# Designing a minibinder against a YrhB domain-containing protein

The target is a YrhB domain-containing protein from Pseudomonadota.

Target sequence: MSIDQLQAEQKAREYINSIASFEGEYELVSSRIREESDGWYFSYQSAEFLWAGDFNKSLVGNWPIFVSLDGLCIGPRRPGMPFVNP

Starting binder sequence: MSEQLKRLKRMYDKADKTFDEMMEQYERLKREGDDKNKKHIETLGEMMIDEAIALNVLKKLIAEAEQ

In silico complex, binder last:
């Protein structure tokens, strides 16, 4: 059974929280949500960069988080490539 | 070299490598077919723009830190 986008967003948020380090919190970039036929892609960024402009905390080179339609595959994915468990 | 400068250079190297990877994937998907891969191509294009902006900011910050 497929989940909806709000459920997928929650799973992506849980994932980025689980990989966040002592460097700060991560947040989803709401303007960068992409819905595809097999799931969703969520871009994410450091909260300190998004809210306070602290570029030293900015994330670079981070691939979007994919969440499959059934919500069971969650993790970084290069668009157009097969999903690989993190 | 300062810790800030070392961090900025590591960020630059990561962003530069990822930008190249995005470009390779972008070009691969376009060769396979625009219609088939339209949404993925659009996503990669947005990611490349964001990464290019970060690279430009990093270049300026590194130059400032080296002066």
């Amino acid at each position: 059974m497929s989940i909806d986008q709000l459920q997928a967003e929650q799973k992506a948020r849980e994932y980025i929280n689980s990989i966040a380090s002592f460097e700060g919190e991560y947040e989803l970039v709401s303007s960068r949500i992409r819905e595809e036929s097999d799931g969703w892609y969520f871009s994410y960024q450091s909260a300190e960069f998004l809210w306070a402009g602290d570029f030293n905390k900015s994330l670079v080179g981070n691939w979007p988080i994919f969440v499959s339609l059934d919500g069971l595959c969650i993790g970084p994915r290069r668009p157009g490539m097969p999903f690989v468990n993190p | 070299m300062s810790e800030q400068l070392k961090r900025l250079k590591r960020m630059y190297d990561k962003a530069d490598k990822t930008f190249d990877e995005m470009m390779e994937q972008y070009e691969r998907l376009k060769r396979e077919g625009d219609d088939k891969n339209k949404k993925h191509i659009e996503t990669l294009g947005e990611m490349m723009i964001d990464e290019a902006i970060a690279l430009n900011v990093l270049k300026k910050l590194i130059a400032e830190a080296e002066q």

All structures and binding effects described here are inferred by computation, not observed in experiments.

## Around the target's Phe55 and Asn56

Problem: The starting binder is the first parent sequence. Its Arg7 forms a salt bridge with target Glu23 and a hydrogen bond to the backbone of target Asn56. What does R7M do?

Solution: It is predicted to destabilize the complex greatly, and no reliable binding geometry emerges. Methionine is long but lacks the charge and donor groups that probably anchor this end of the first helix.

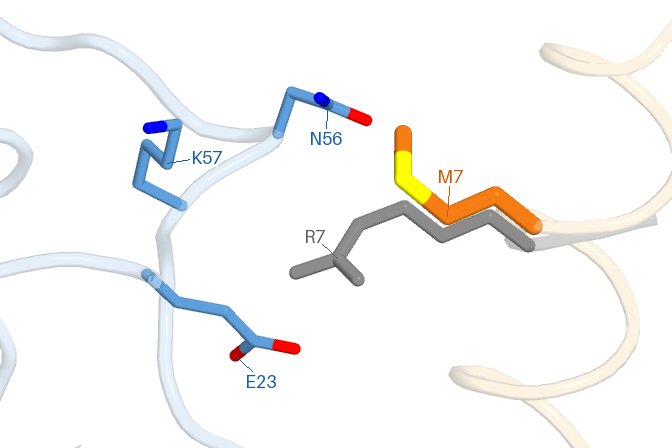
R7M overlaid on the parent's pose near target Glu23, Asn56 and Lys57, with the old side chain gray, the new one orange and target residues blue. In every panel, a dashed line is a polar contact in that particular model; the text follows the consensus of the predictions, so the two can differ.

Problem: Binder Val57, in the second helix, rests against target Phe55. How does V57I fare?

Solution: Predicted stability is essentially unchanged, so the parent stays. Isoleucine makes the same contact, and its extra carbon apparently adds little.

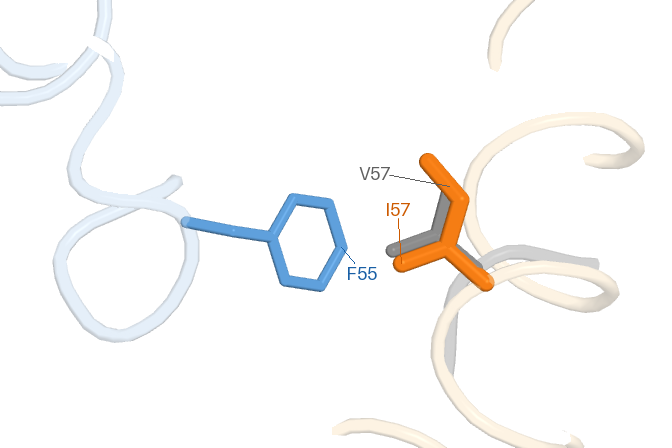
V57I beside target Phe55.

Problem: Binder Ala54 only grazes target Phe55 and Val60. What follows from A54V?

Solution: This mutation is predicted to destabilize the complex. Valine does pack against target Val60, but its branched side chain may crowd the site or suit the helix less well.

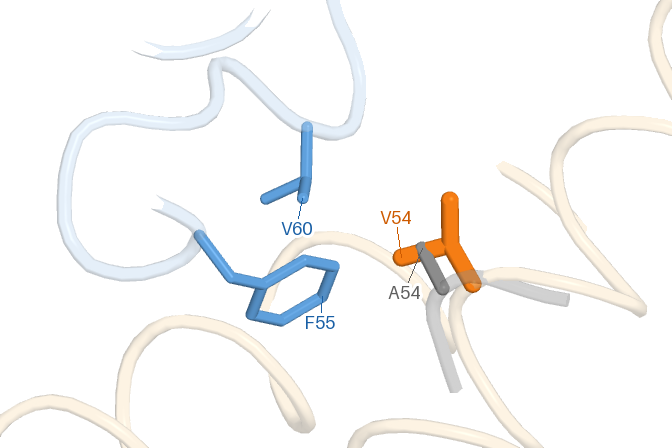
A54V with target Phe55 and Val60.

## From the target's strands to its loops

Problem: In the binder, Glu3 has no lasting target contact, His40 lies against target Glu36, Tyr41, Pro79 and Gly80, and Glu51 hydrogen-bonds to the backbone of target Gly61. What does E3P/H40S/E51K do?

Solution: The combination is predicted to destabilize the complex. Ser40 hydrogen-bonds to target Glu36 and Gly80, while Lys51 trades the Gly61 bond for contact with target Val60. Binder Thr18 and Glu21 stop packing on target Trp63. These losses may outweigh the new bonds, but no single mutation can be blamed.

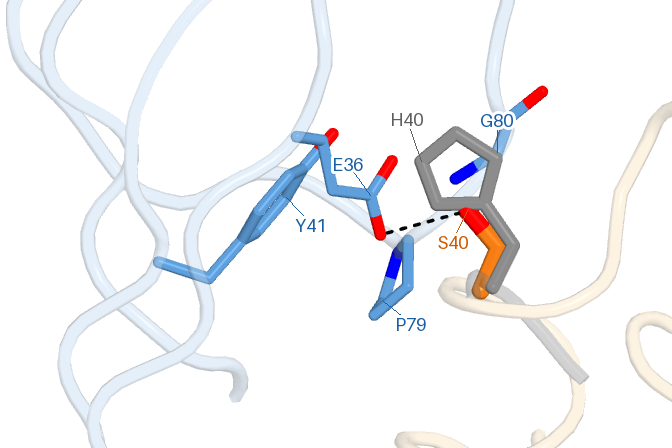
H40S among target Glu36, Tyr41, Pro79 and Gly80.

Problem: R7T/A15V/D50Q replaces binder Arg7, along with Ala15, which touches target Val60, and Asp50, which pairs with target Arg32. What is expected?

Solution: Strong destabilization is predicted, with no dependable placement of the binder. Losing Arg7 could be enough, given R7M, though the other mutations may contribute.

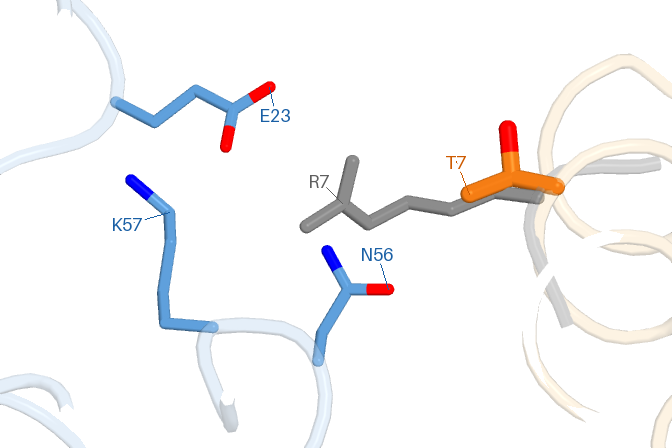
R7T on the parent's pose, near target Glu23, Asn56 and Lys57.

Problem: R7T/H40Y/E51F changes the binder residues that meet target Glu23 and Asn56, the Glu36 and Pro79 region, and Gly61, respectively. How does it compare with the parent?

Solution: It is predicted to destabilize the complex severely, leaving the binder's position uncertain. The missing arginine is again a suspect, so the aromatic residues cannot be judged separately.

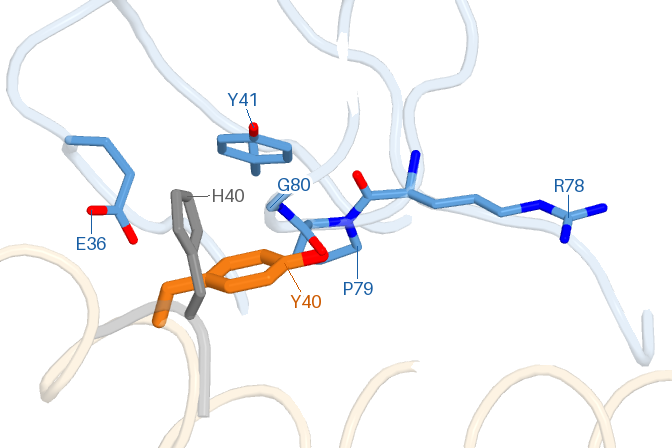
H40Y on the parent's pose, with target Glu36, Tyr41, Arg78, Pro79 and Gly80.

Problem: Binder Asp20, in the first helix, makes no sustained contact with the target. Does D20H matter?

Solution: The predicted effect is negligible. His20 also stays clear of the target, which probably explains the tolerance. Elsewhere, binder Thr43 gains a hydrogen bond to target Glu36.

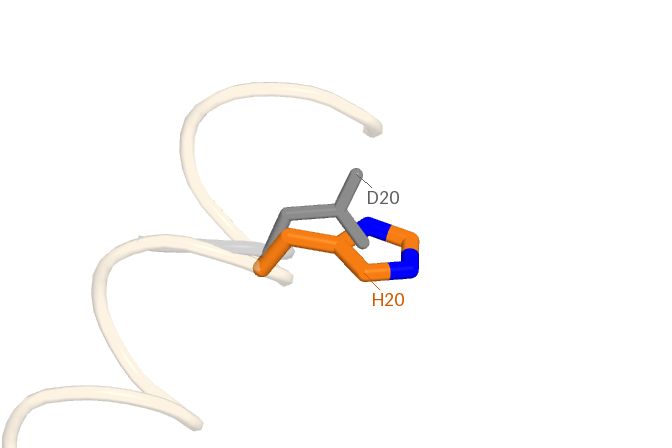
D20H, with no target residue near enough to be shown.

Problem: Binder Asp50 forms a salt bridge with target Arg32. What happens with D50E?

Solution: The complex is predicted to be about as stable as before. Glutamate keeps the bridge, the flexible arginine presumably accommodating its length, although binder Thr43 loses touch with target Pro79.

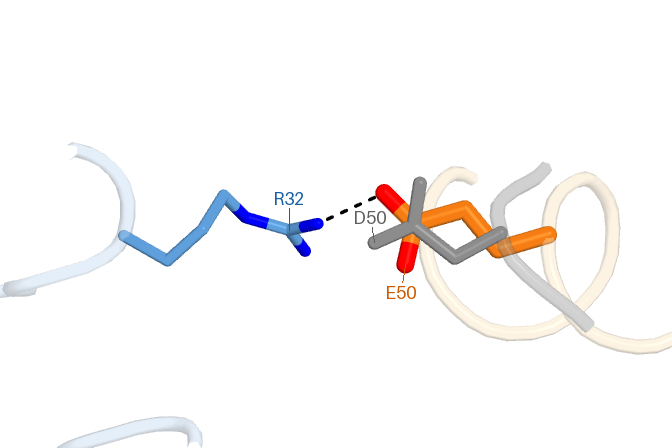
D50E facing target Arg32.

## The target's loop from Ser58 to Pro64

Problem: The parent is still the starting binder. Its Met11 contacts target Phe55, Ser58 and Val60, whereas its Gln4 and loop residue Asp35 have no stable partners on the target. What does Q4Y/M11R/D35P do?

Solution: This variant is predicted to stabilize the complex and becomes the parent sequence. Arg11 hydrogen-bonds to the backbones of target Phe55 and Ser58 and to the Ser58 side chain. Tyr4 just brushes target Asn56, and Pro35 stays off the target. Some packing by binder Lys14, Thr43 and Met47 is lost. Arginine's bonds are a plausible source of the gain, but the mutations are not tested separately.

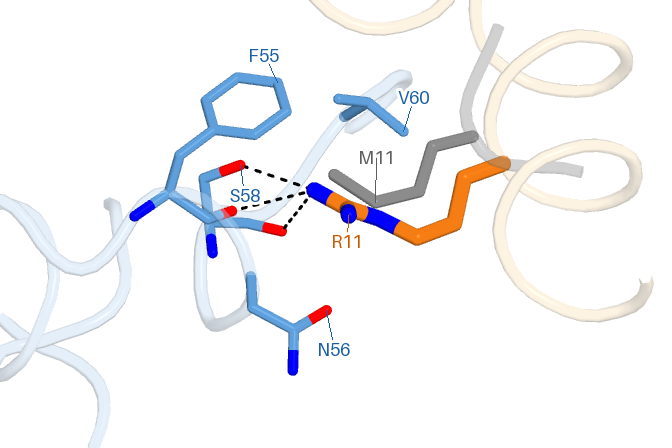
M11R with target Phe55, Asn56, Ser58 and Val60.

Problem: Binder Met47, midway along the second helix, sits against target Trp63 and Pro64. What is the effect of M47P?

Solution: A large destabilization is predicted, and the binder finds no convincing pose. Proline lacks the backbone NH a helix needs, so it probably distorts the helix while also removing methionine's reach.

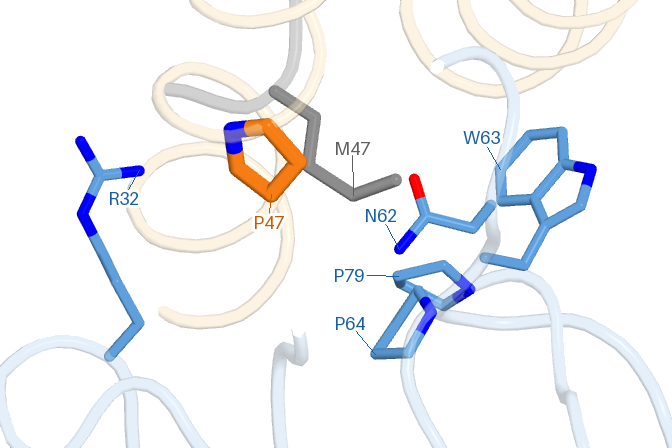
M47P on the parent's pose, near target Arg32, Asn62, Trp63, Pro64 and Pro79.

Problem: Binder Glu21 lies against target Trp63 and forms a salt bridge with target Arg78. How does E21M fare?

Solution: It is predicted to destabilize the complex sharply, with no trustworthy arrangement of the chains. Methionine could cover a tryptophan but cannot pair with arginine, suggesting that the charge matters.

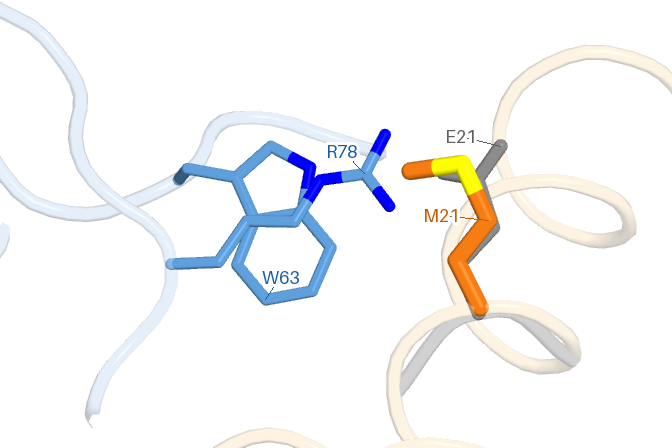
E21M on the parent's pose, beside target Trp63 and Arg78.

Problem: T18V/E21L/T43R alters binder Glu21 together with Thr18, which contacts target Gly61 and Trp63, and Thr43, which hydrogen-bonds to target Arg34. What results?

Solution: The prediction is severe destabilization, without a well-defined complex. Leu21 cannot make the salt bridge, which may suffice. Arg43 could also repel target Arg34, but its share is unknown.

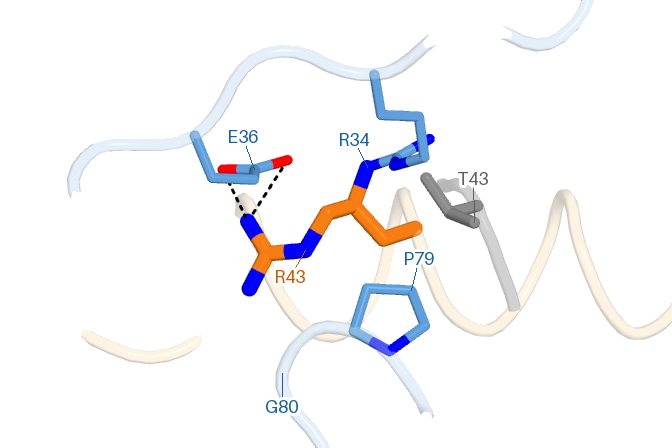
T43R with target Arg34, Glu36, Pro79 and Gly80.

Problem: What if M47H puts histidine where the binder's methionine meets target Trp63 and Pro64?

Solution: The mutation is predicted to destabilize the complex. His47 keeps the Pro64 contact and hydrogen-bonds to target Ser43 but leaves Trp63, which binder Leu44 now touches. Binder Glu46 also loses a salt bridge with target Arg32. A small polar ring seems a poor substitute for nonpolar coverage.

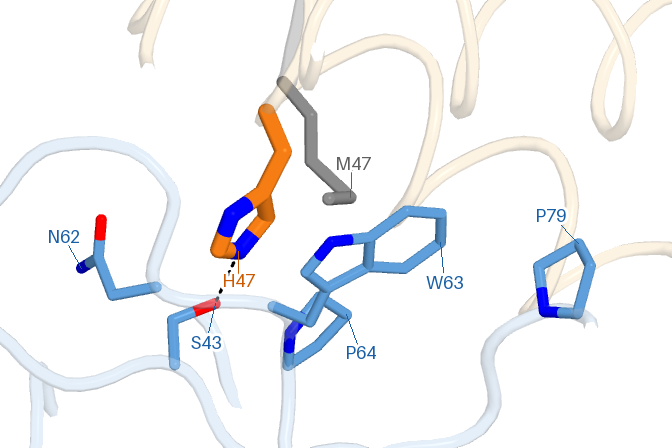
M47H among target Ser43, Asn62, Trp63, Pro64 and Pro79.

Problem: D50N removes the charge from the binder aspartate paired with target Arg32. What is the outcome?

Solution: Predicted stability hardly moves. Asn50 hydrogen-bonds to the same arginine, so a polar partner appears sufficient here.

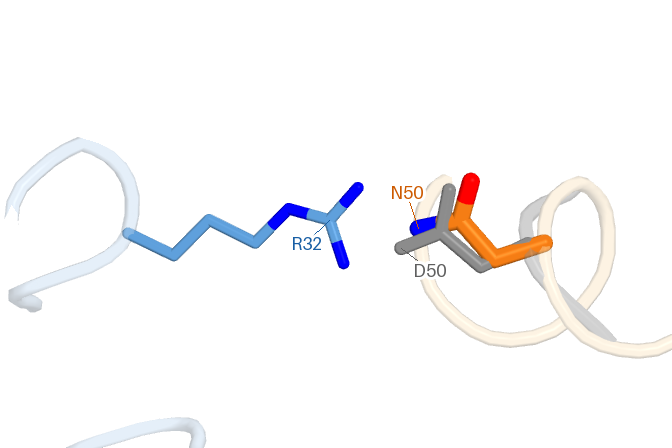
D50N facing target Arg32.

Problem: E21R reverses the charge of the binder residue beside target Trp63 and Arg78. What does this do?

Solution: It is predicted to destabilize the complex greatly, and the binder cannot be placed with confidence. Repulsion from Arg78 is plausible, but since methionine fares badly too, losing the carboxylate is the simpler explanation.

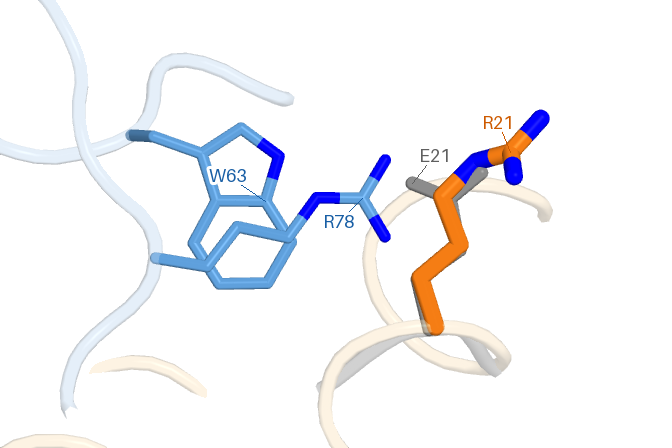
E21R on the parent's pose, beside target Trp63 and Arg78.

Problem: Binder Arg11 hydrogen-bonds to target Phe55 and Ser58, binder Asn56 has no persistent target contact, and binder Val57 touches target Phe55. How does R11M/N56A/V57K perform?

Solution: Destabilization is predicted. Met11 packs against target Phe55 and Val60 without the hydrogen bonds, Lys57 still touches Phe55, and Ala56 makes no lasting contact. The packing lost with Q4Y/M11R/D35P returns, while binder Glu46 loses its bridge to target Arg32. This supports a role for Arg11, although the accompanying mutations prevent a clean test.

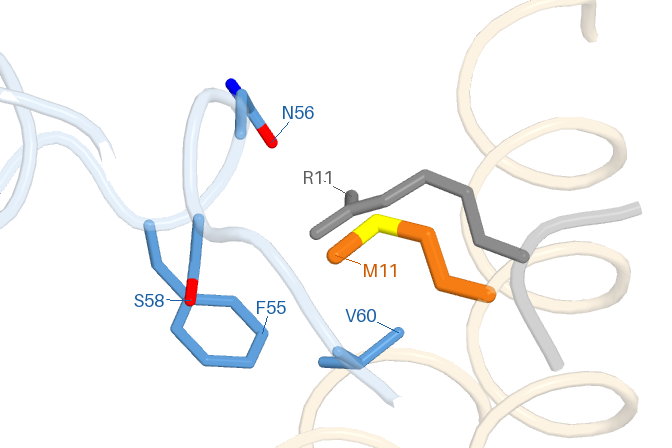
R11M with target Phe55, Asn56, Ser58 and Val60.

## The surface around the target's Pro79

Problem: Binder His40 contacts target Glu36, Tyr41, Pro79 and Gly80. What does H40G do?

Solution: It is predicted to leave stability roughly unchanged. Gly40 scarcely reaches the target, and binder Glu46 loses its bridge to target Arg34. However, binder Lys39 gains contact with target Arg34 and a hydrogen bond to the target's Glu35 backbone, while binder Leu29 meets target Gly80. These neighbours may compensate.

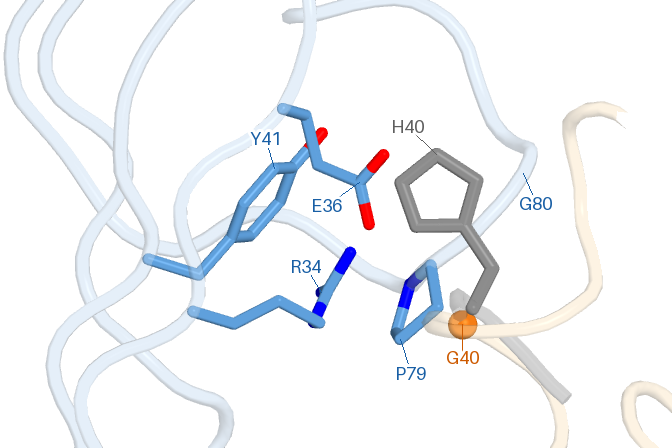
H40G near target Arg34, Glu36, Tyr41, Pro79 and Gly80.

Problem: M47W places tryptophan at the binder position touching target Trp63 and Pro64. How does this variant fare?

Solution: It is predicted to stabilize the complex and becomes the parent sequence. Trp47 keeps both contacts and extends to target Tyr41 and Pro79, as binder His40 releases target Tyr41 and Gly80. Binder Thr18 gains a hydrogen bond to the target's Gly61 backbone, and binder Glu21 now hydrogen-bonds to target Trp63 and packs against target Arg78. The broad indole probably fills this hydrophobic site better than methionine or histidine.

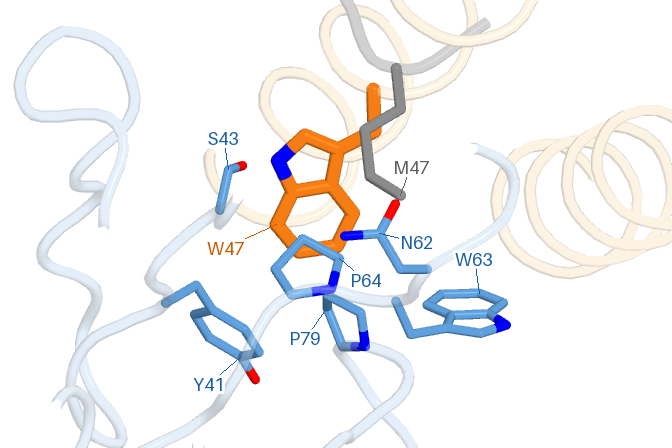
M47W among target Tyr41, Ser43, Asn62, Trp63, Pro64 and Pro79.

Problem: Binder Thr43 now lies against target Arg34 and hydrogen-bonds to target Glu36. What follows from T43V?

Solution: No appreciable change in stability is predicted, and the parent is retained. The similarly shaped valine keeps the Arg34 contact, suggesting that the hydroxyl is dispensable. Farther along, binder Leu58 loses contact with target Val60.

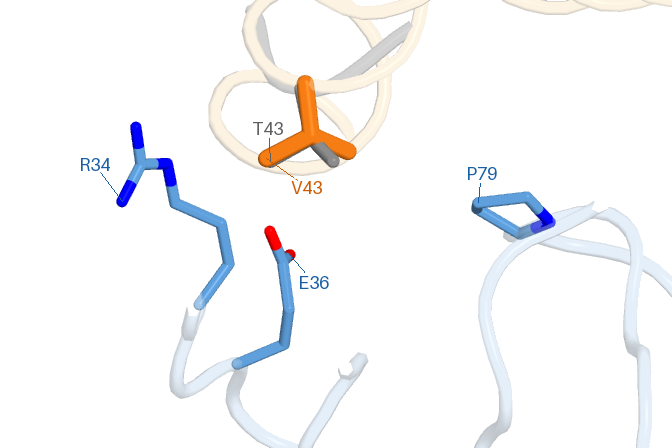
T43V with target Arg34, Glu36 and Pro79.

## The whole interface

The best design carries Q4Y/M11R/D35P/M47W. Relative to the starting binder, it is predicted to stabilize the complex greatly, and its interface is modelled with confidence.

Final binder sequence: MSEYLKRLKRRYDKADKTFDEMMEQYERLKREGDPKNKKHIETLGEWMIDEAIALNVLKKLIAEAEQ

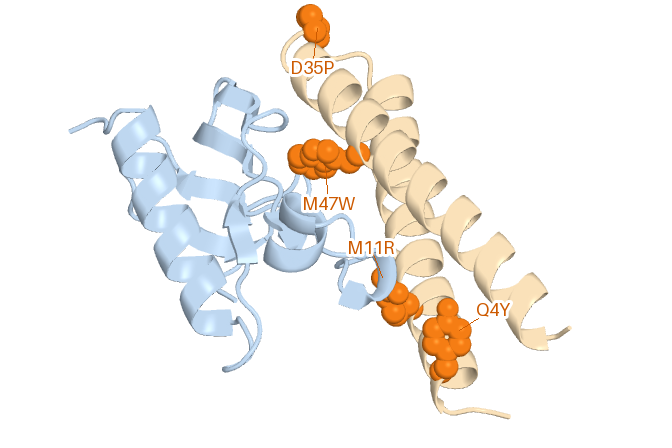
The final complex, with the target pale blue, the binder pale orange and side chains that differ from the start as orange spheres.

The predictions favor a large aromatic residue at binder position 47, against target Tyr41, Trp63, Pro64 and Pro79, and glutamate at 21, paired with target Arg78 and Trp63. They also favor arginine at 7, which retains its bond to the target's Asn56 backbone, and probably at 11, for hydrogen bonds to target Phe55 and Ser58. Nonpolar binder residues at 57, 58 and 61 cover target Phe55, and position 54 prefers alanine to valine.

Other binder positions appear more forgiving: 50 accepts aspartate, glutamate or asparagine opposite target Arg32, and 20, 40 and 43 each tolerate a substitution. The changes to avoid, according to the predictions, are removing Arg7, replacing Glu21 with a nonpolar or positive residue, and putting proline or histidine at 47.